Interviewer: An isoleucine on a helix, with leucines nearby and glutamates beyond, marks the site on our target, an ArpU family transcriptional regulator.

The target sequence is: MDFMLPEIDRKATKKAVEAALEKYRIFLLTLKLDQLPKVTQHYSLVPAKTNQFHSSTEEMAIRNADYERERAEYIQRIVEAVNRLDYWERAVIIRRYMNEEEVFDYAVYNELGMSHRNYYRLKSRAFYKLAFALEIEVYRKRRRDEP

The starting 73-residue minibinder is: SISSFQKAFLSLSEAYVRAPPDDKKAKKAIRKKAKKELKELKKFAKKNKGSSEYKKAKKLIKKFKTLIRVTKN

Predicted complex (target, then binder):
Amino acid sequence: MDFMLPEIDRKATKKAVEAALEKYRIFLLTLKLDQLPKVTQHYSLVPAKTNQFHSSTEEMAIRNADYERERAEYIQRIVEAVNRLDYWERAVIIRRYMNEEEVFDYAVYNELGMSHRNYYRLKSRAFYKLAFALEIEVYRKRRRDEP
Amino acid sequence: SISSFQKAFLSLSEAYVRAPPDDKKAKKAIRKKAKKELKELKKFAKKNKGSSEYKKAKKLIKKFKTLIRVTKN
């Protein structure tokens, strides 16, 4: 009896990988903004010389630390997955998705000196590897009573 | 002020990263608010042309455009 492997839903898997890389980009864009507002937010959250809720201030500090930890862990997870790609696959993903400035696909393959065909082949392979490295691959559903 | 726009970007970005990937209603709400903020930010940039706040506003405009784009997916 043959074991039947589930088929990858390529469209859904591509969408999942793109969503993961876009989440990385949004986290990247917020890093530089966090450097300045923290002093102002800390000062404005705790009134001086009152019987204020000290637990409220600690909760705000804890939530900010948790967010920053989540961001750092997510960025590290994406970077580690991308670093396992082959050299040219990694170059494609970094230039297309992992910088603050958005660039189109054609700008990337022109900059890297790749043909259109080679670029999309490498990008597809990179997406496949990233899907499994990040454990976000999507499988097609099978209906029992269909041929 | 530029800091109010920066705080809006941070708040909307957090909402985006927290939203379930398939929650189209949440993404649409974020996109609508981001577009409103972007319009006001562009007005602010025009009023502050030639100042140090102008450079900060232009960088933030690019960030808002990115956030709007990712909410369409």
């Amino acid at each position: 009896m043959d074991f039947m492997l589930p088929e990858i839903d390529r469209k859904a898997t591509k969408k999942a990988v793109e969503a993961a890389l876009e989440k990385y980009r949004i986290f990247l864009l917020t890093l530089k903004l966090d450097q300045l507002p923290k002093v102002t937010q800390h000062y404005s959250l705790v009134p001086a010389k009152t019987n204020q809720f000290h637990s409220s201030t600690e909760e705000m500090a804890i939530r900010n630390a948790d967010y920053e930890r989540e961001r750092a862990e997510y960025i590290q997870r994406i970077v580690e997955a991308v670093n396992r790609l082959d050299y040219w696959e990694r170059a494609v993903i970094i230039r297309r998705y992992m910088n603050e400035e958005e660039v189109f696909d054609y700008a990337v393959y022109n900059e890297l000196g790749m043909s259109h065909r080679n670029y999309y082949r490498l990008k597809s392979r990179a997406f496949y590897k990233l899907a499994f490295a990040l454990e976000i691959e999507v499988y097609r559903k099978r209906r029992r009573d269909e041929p | 002020s530029i800091s109010s726009f920066q705080k809006a970007f941070l708040s909307l970005s957090e909402a985006y990263v927290r939203a379930p990937p398939d929650d189209k209603k949440a993404k649409k709400a974020i996109r609508k608010k981001a577009k409103k903020e972007l319009k006001e930010l562009k007005k602010f940039a025009k009023k502050n042309k030639g100042s140090s706040e102008y450079k900060k506003a232009k960088k933030l405009i690019k960030k808002f455009k990115t956030l709007i784009r990712v909410t369409k997916n």

What kind of evidence do we have?

Designer: Every structure and binding effect here is computed, and none is measured. The binder meets the site with helices 1 and 3. Each trial mutates the template, meaning the best design so far, and only improvements are carried forward.

Interviewer: What's the verdict on Y16S?

Designer: Detrimental, by prediction. Tyr16, on binder helix 1, rests against that isoleucine, target Ile26, which serine hardly reaches. Binder Thr66 also loses its contacts with target Glu102, and binder Arg69 its salt bridge to target Glu22, so the ring may help seat both helices.

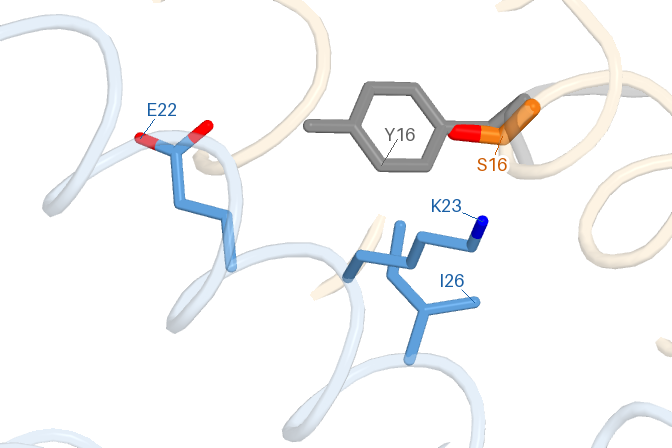
Y16S, with the old side chain gray, the new one orange, and target Glu22, Lys23 and Ile26 blue. The close-ups each come from a single predicted structure, whose polar contacts are dashed; the text counts only contacts that most of the models share.

Interviewer: Suppose someone swaps in F9E. Is that an upgrade?

Designer: No, a large predicted downgrade. Phe9 on helix 1 covers target Leu29 and Leu33, and with glutamate no reliable binding arrangement emerges. A charge is probably costly against those greasy side chains.

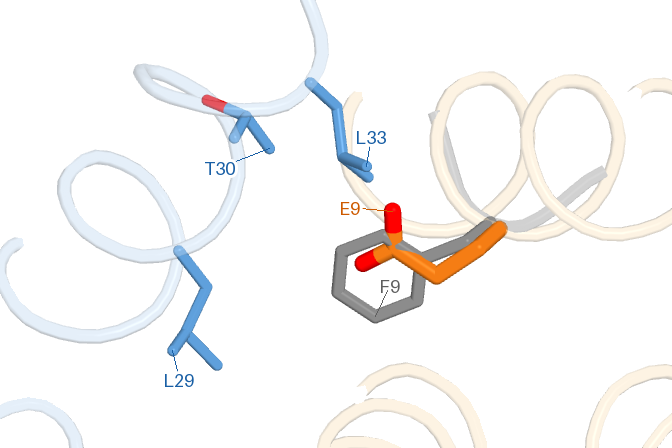
F9E laid onto the earlier design's pose, with target Leu29, Thr30 and Leu33.

Interviewer: Is T66L worse at binding than the template?

Designer: Yes, it's predicted to be worse. Thr66 on helix 3 touches target Leu29 and hydrogen-bonds to target Glu102. Leucine gives up that bond and Leu29, lying against the target's Arg25, Ile26 and Glu102. It may be too bulky to sit as threonine does.

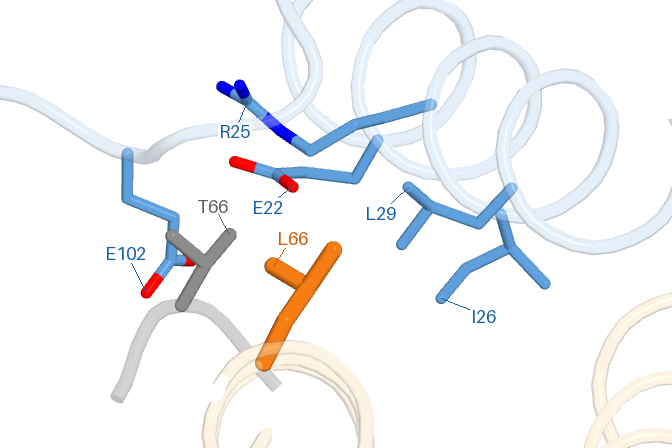
T66L with target Glu22, Arg25, Ile26, Leu29 and Glu102.

Interviewer: Is R69F an upgrade over the template?

Designer: No, a predicted downgrade. Arg69 on helix 3 forms salt bridges with target Glu22 and Glu102, despite the target's Arg25 nearby. Phenylalanine still touches Glu102 but cannot pair with either charge, the likely cost. Binder Leu67 gains contact with target Ile26, while binder Thr66 loses its packing against Glu102.

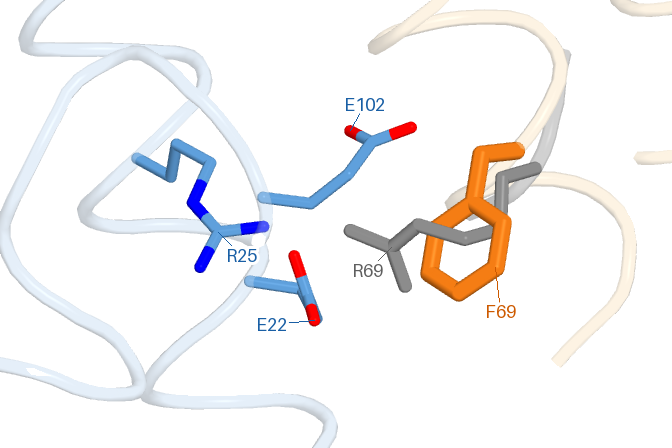
R69F with target Glu22, Arg25 and Glu102.

Interviewer: How would S13A change the interaction?

Designer: It's expected to strengthen it, so Ala13 joins the template. Serine and alanine at this helix 1 position both just graze target Ile26 and Thr30, so the contacts don't explain the gain. Alanine's greater preference for helices may contribute.

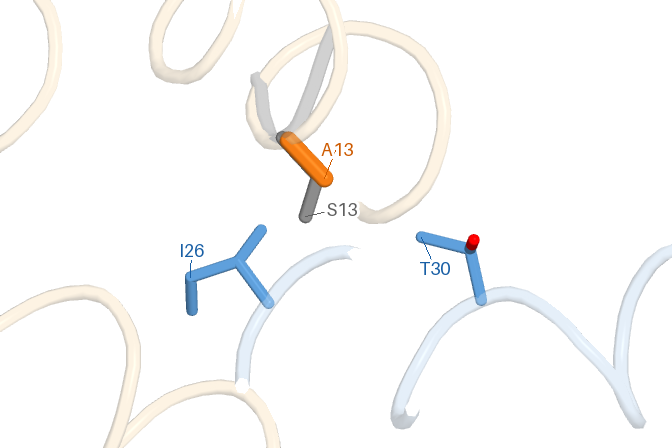
S13A with target Ile26 and Thr30.

Interviewer: A13D: keep or toss?

Designer: Toss; predicted binding worsens sharply. Where alanine skims target Ile26 and Thr30, aspartate leaves the binder without a convincing placement. There is probably too little room or water here for a carboxylate.

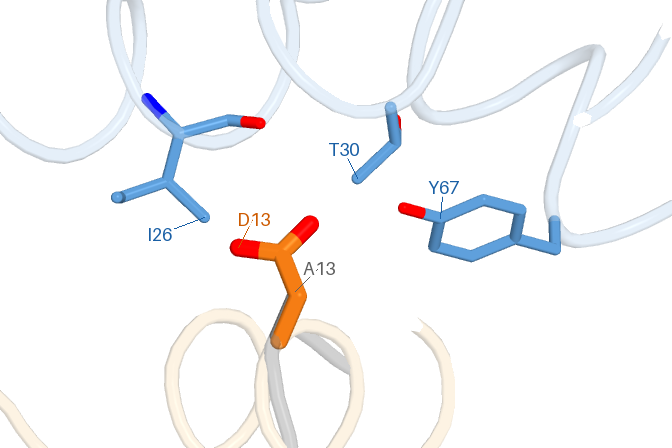
A13D laid onto the earlier design's pose, with target Ile26, Thr30 and Tyr67.

Interviewer: Your verdict on V70K?

Designer: Highly detrimental, as modelled. Val70 on helix 3 nestles against target Glu22 and Ile26, but the lysine variant has no dependable pose. Although lysine could in principle pair with Glu22, its length and charge probably fit badly beside Ile26.

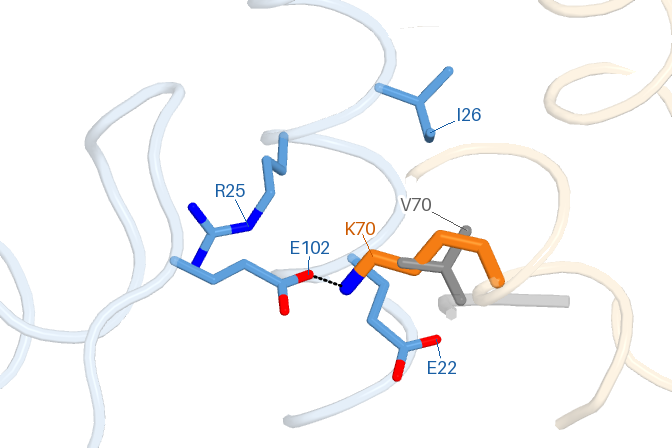
V70K with target Glu22, Arg25, Ile26 and Glu102.

Interviewer: Suppose F9M goes in. Would binding improve?

Designer: No, it's predicted to fall steeply. Phenylalanine spans target Leu29 and Leu33, whereas methionine only brushes Leu29. Binder Lys63 gains a salt bridge to target Glu100, but binder Thr66 and Arg69 stop packing against target Glu102. Being hydrophobic seems insufficient without the ring's broad shape.

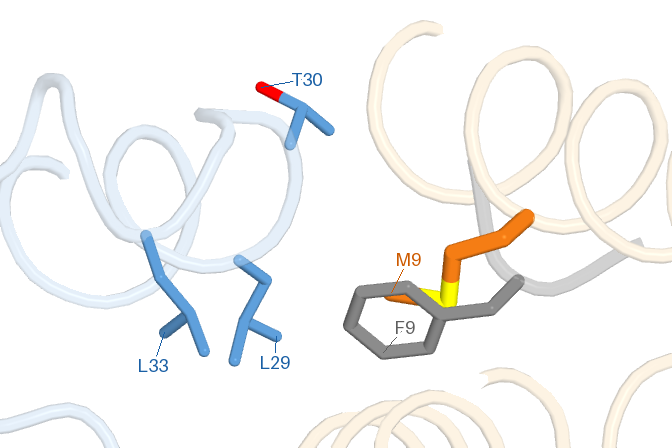
F9M with target Leu29, Thr30 and Leu33.

Interviewer: Does K63M bind worse than the template?

Designer: No, it's predicted to bind better, and Met63 is carried forward. Lys63 on helix 3 leans on target Leu29 and hydrogen-bonds to its backbone. Methionine forfeits that bond but reaches target Leu33 as well as Leu29. Covering more of the leucines with an uncharged chain apparently outweighs the loss.

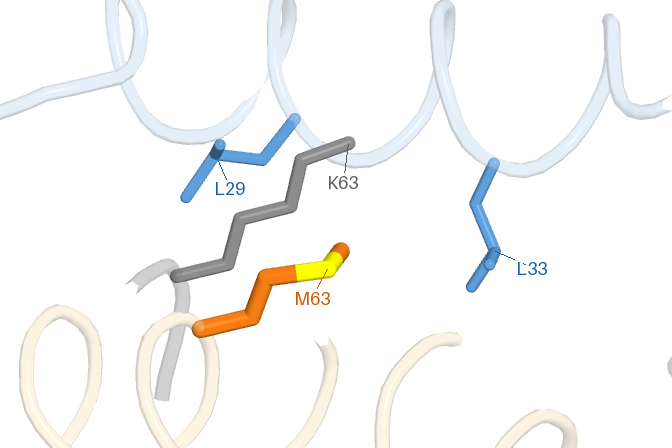
K63M with target Leu29 and Leu33.

Interviewer: Is N73L a step up from the template?

Designer: No, a sideways move in the predictions, so Asn73 stays. It sits in the binder's tail, scarcely meeting target Lys15, and leucine finds no lasting contact there.

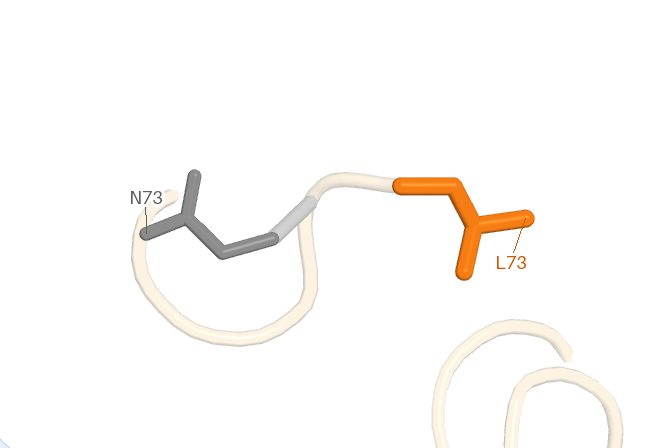
N73L, with the old binder laid onto the new pose and no target residue close enough to draw.

Interviewer: What would R18L do to the interaction?

Designer: It's expected to weaken it. Arg18 on helix 1 makes a salt bridge with target Glu70, which leucine only grazes. Losing that charge pair is the likely reason.

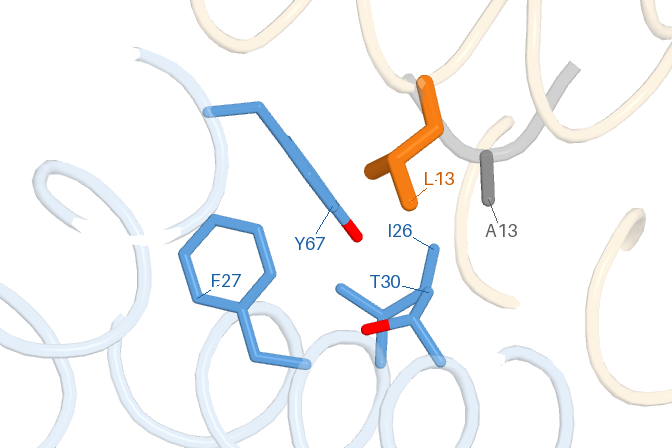
R18L with target Tyr67 and Glu70.

Interviewer: V17T: keep or toss?

Designer: I need to correct the order first: the R18L result belongs after A13L.

Interviewer: Then how would A13L change the interaction?

Designer: It's predicted to weaken it greatly. Ala13 lies lightly against target Ile26 and Thr30, and leucine yields no trustworthy complex. Together with the aspartate result, that suggests space for only a small side chain. Ala13 stays, as does Arg18 after R18L.

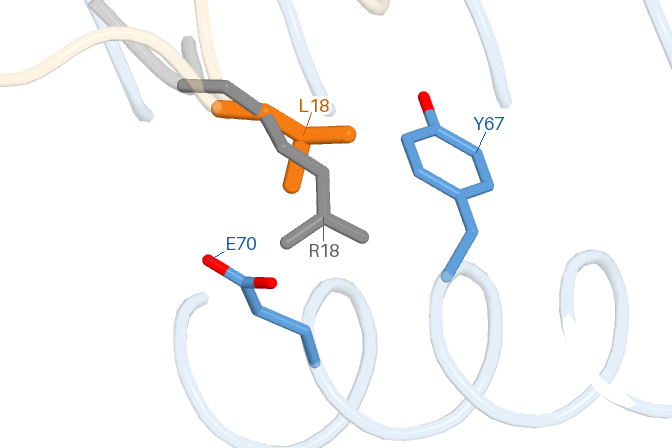
R18L beside target Tyr67 and Glu70.

Interviewer: And the verdict on V17T?

Designer: Beneficial, by prediction, so Thr17 enters the template. Val17 on helix 1 sits against target Lys23, Ile26 and Phe27. Threonine keeps those contacts and adds a hydrogen bond to target Tyr67 and a backbone hydrogen bond to Lys23. Binder Arg18 also settles against Tyr67. A similar shape with a hydroxyl seems to suit this partly polar spot.

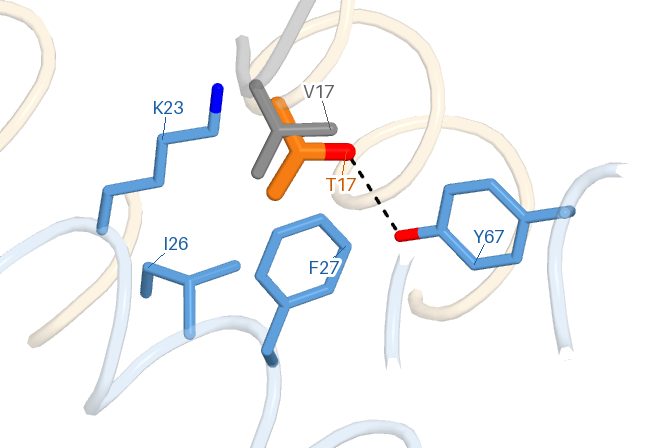
V17T with target Lys23, Ile26, Phe27 and Tyr67.

Interviewer: Suppose someone swaps in T66V. An upgrade?

Designer: No, more of a wash as computed, and Thr66 stays. Valine keeps the packing against target Leu29 and Glu102 without the hydrogen bond, while binder Arg18 slips off target Tyr67. Given leucine's poorer result, a compact branched shape may matter more than that bond.

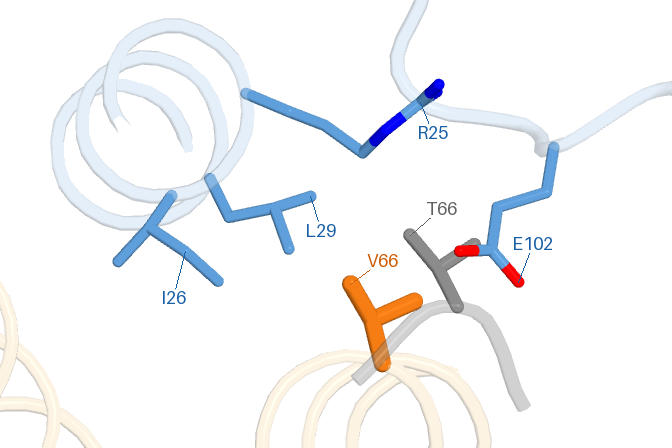
T66V with target Arg25, Ile26, Leu29 and Glu102.

Interviewer: Is F9N worse than the template?

Designer: Yes, far worse in predicted binding. The ring's hold on target Leu29 and Leu33 dwindles to a brush with Leu33, and the binder shifts. Its Lys56, Leu60 and Leu67 now meet target Leu36, Leu33 and Ile26 respectively, while its Thr66 loses packing against target Glu102. The new contacts apparently cannot replace the ring.

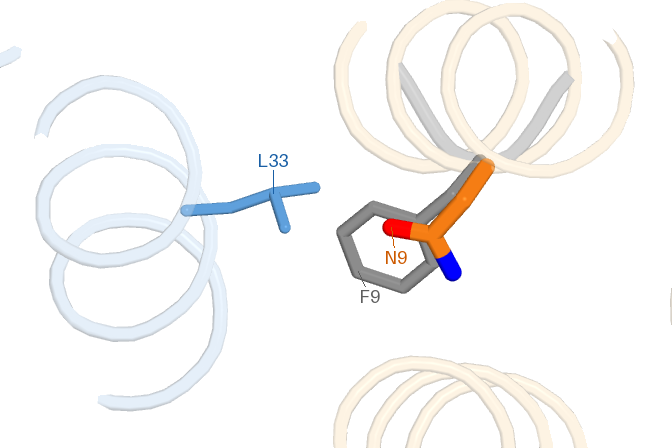
F9N, with the old binder laid onto the new pose, beside target Leu33.

Interviewer: Is L67F an upgrade?

Designer: No, a large predicted downgrade. Leu67 on helix 3 only skims target Ile26. Phenylalanine presses against it, but the pose moves. Binder Lys62 and Arg69 lose salt bridges to target Glu101 and Glu22, and binder Thr66 its packing against target Glu102. Binder Tyr16 gains a hydrogen bond to Glu22, but binder Lys24 nears the like-charged target Lys15. The extra bulk may lever the binder out of place.

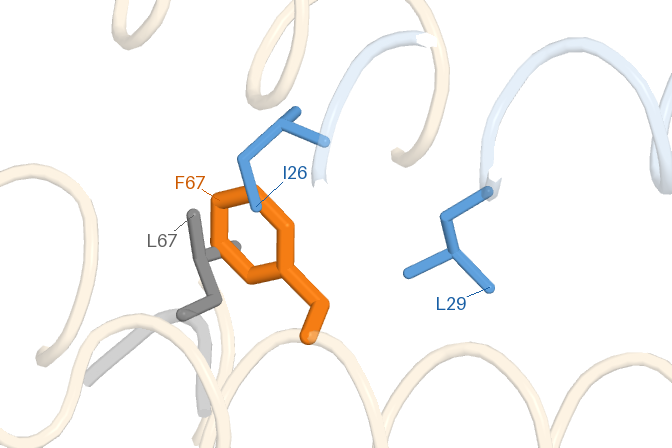
L67F with target Ile26 and Leu29.

Interviewer: How would E14Q change the interaction?

Designer: It likely wouldn't, by prediction, so Glu14 remains. Both side chains lie against target Tyr67 from helix 1, suggesting that the charge matters little.

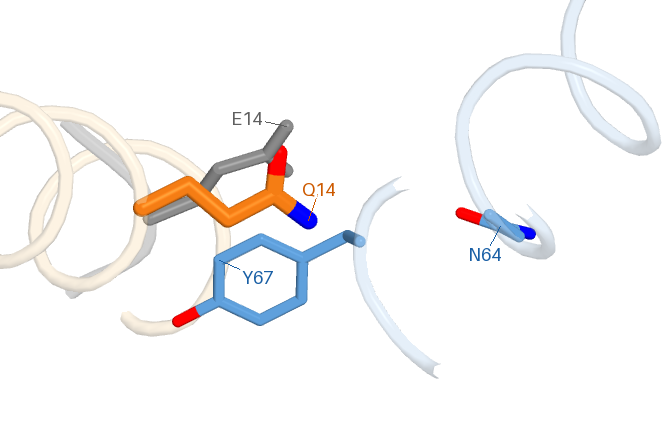
E14Q with target Asn64 and Tyr67.

Interviewer: L67K: keep or toss?

Designer: Toss; modelled binding is much worse. Leucine's light touch on target Ile26 gives way to a complex with no settled arrangement. A charge may be unwelcome beside Ile26, or may disturb the binder's own packing.

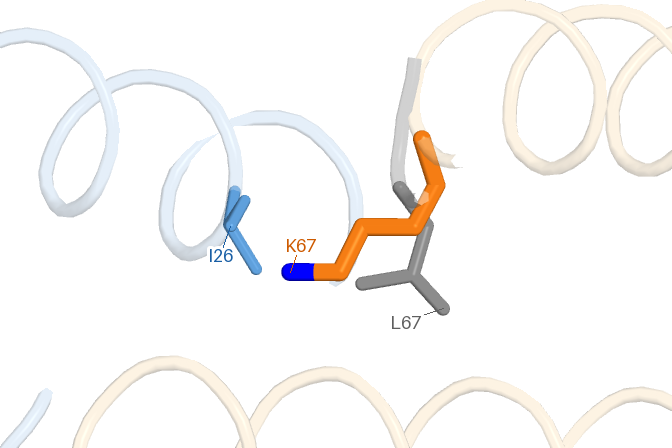
L67K with target Ile26.

Interviewer: Which design comes out best overall?

Designer: The one carrying S13A, V17T and K63M. Its predicted binding is far better than the starting design's, and its interface is modelled with confidence.

Its sequence is: SISSFQKAFLSLAEAYTRAPPDDKKAKKAIRKKAKKELKELKKFAKKNKGSSEYKKAKKLIKMFKTLIRVTKN

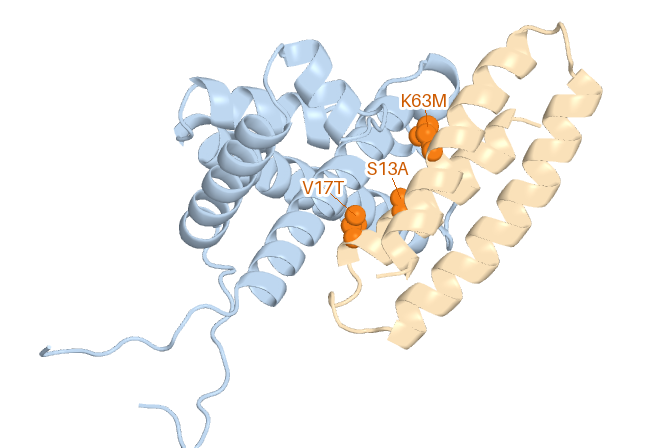
The whole final complex, with the target pale blue, the binder pale orange and side chains that differ from the start as orange spheres.

Interviewer: So what does this target want from a binder?

Designer: The predictions favor closely fitted cover for the target's Ile26, Leu29 and Leu33. On the binder, that means Phe9 and Met63 over the leucines, Tyr16 and Val70 against the isoleucine, a small alanine at 13 and leucine at 67. Binder Thr17 adds hydrogen bonding while keeping its packing, and position 66 suits compact threonine or valine.

Around that patch, they favor positive charges facing the target's glutamates: binder Arg18 with Glu70, and binder Arg69 with Glu22 and Glu102. Binder Lys59 and Lys62 also pair with target Glu100 and Glu101, though no trial mutates them. Binder positions 14 and 73 tolerate the mutations tried.

The predictions disfavor replacing the binder's rings at 9 and 16, putting charge at 9, 13, 67 or 70, adding bulk at 13, 66 or 67, and trading either interface arginine for a hydrophobic side chain.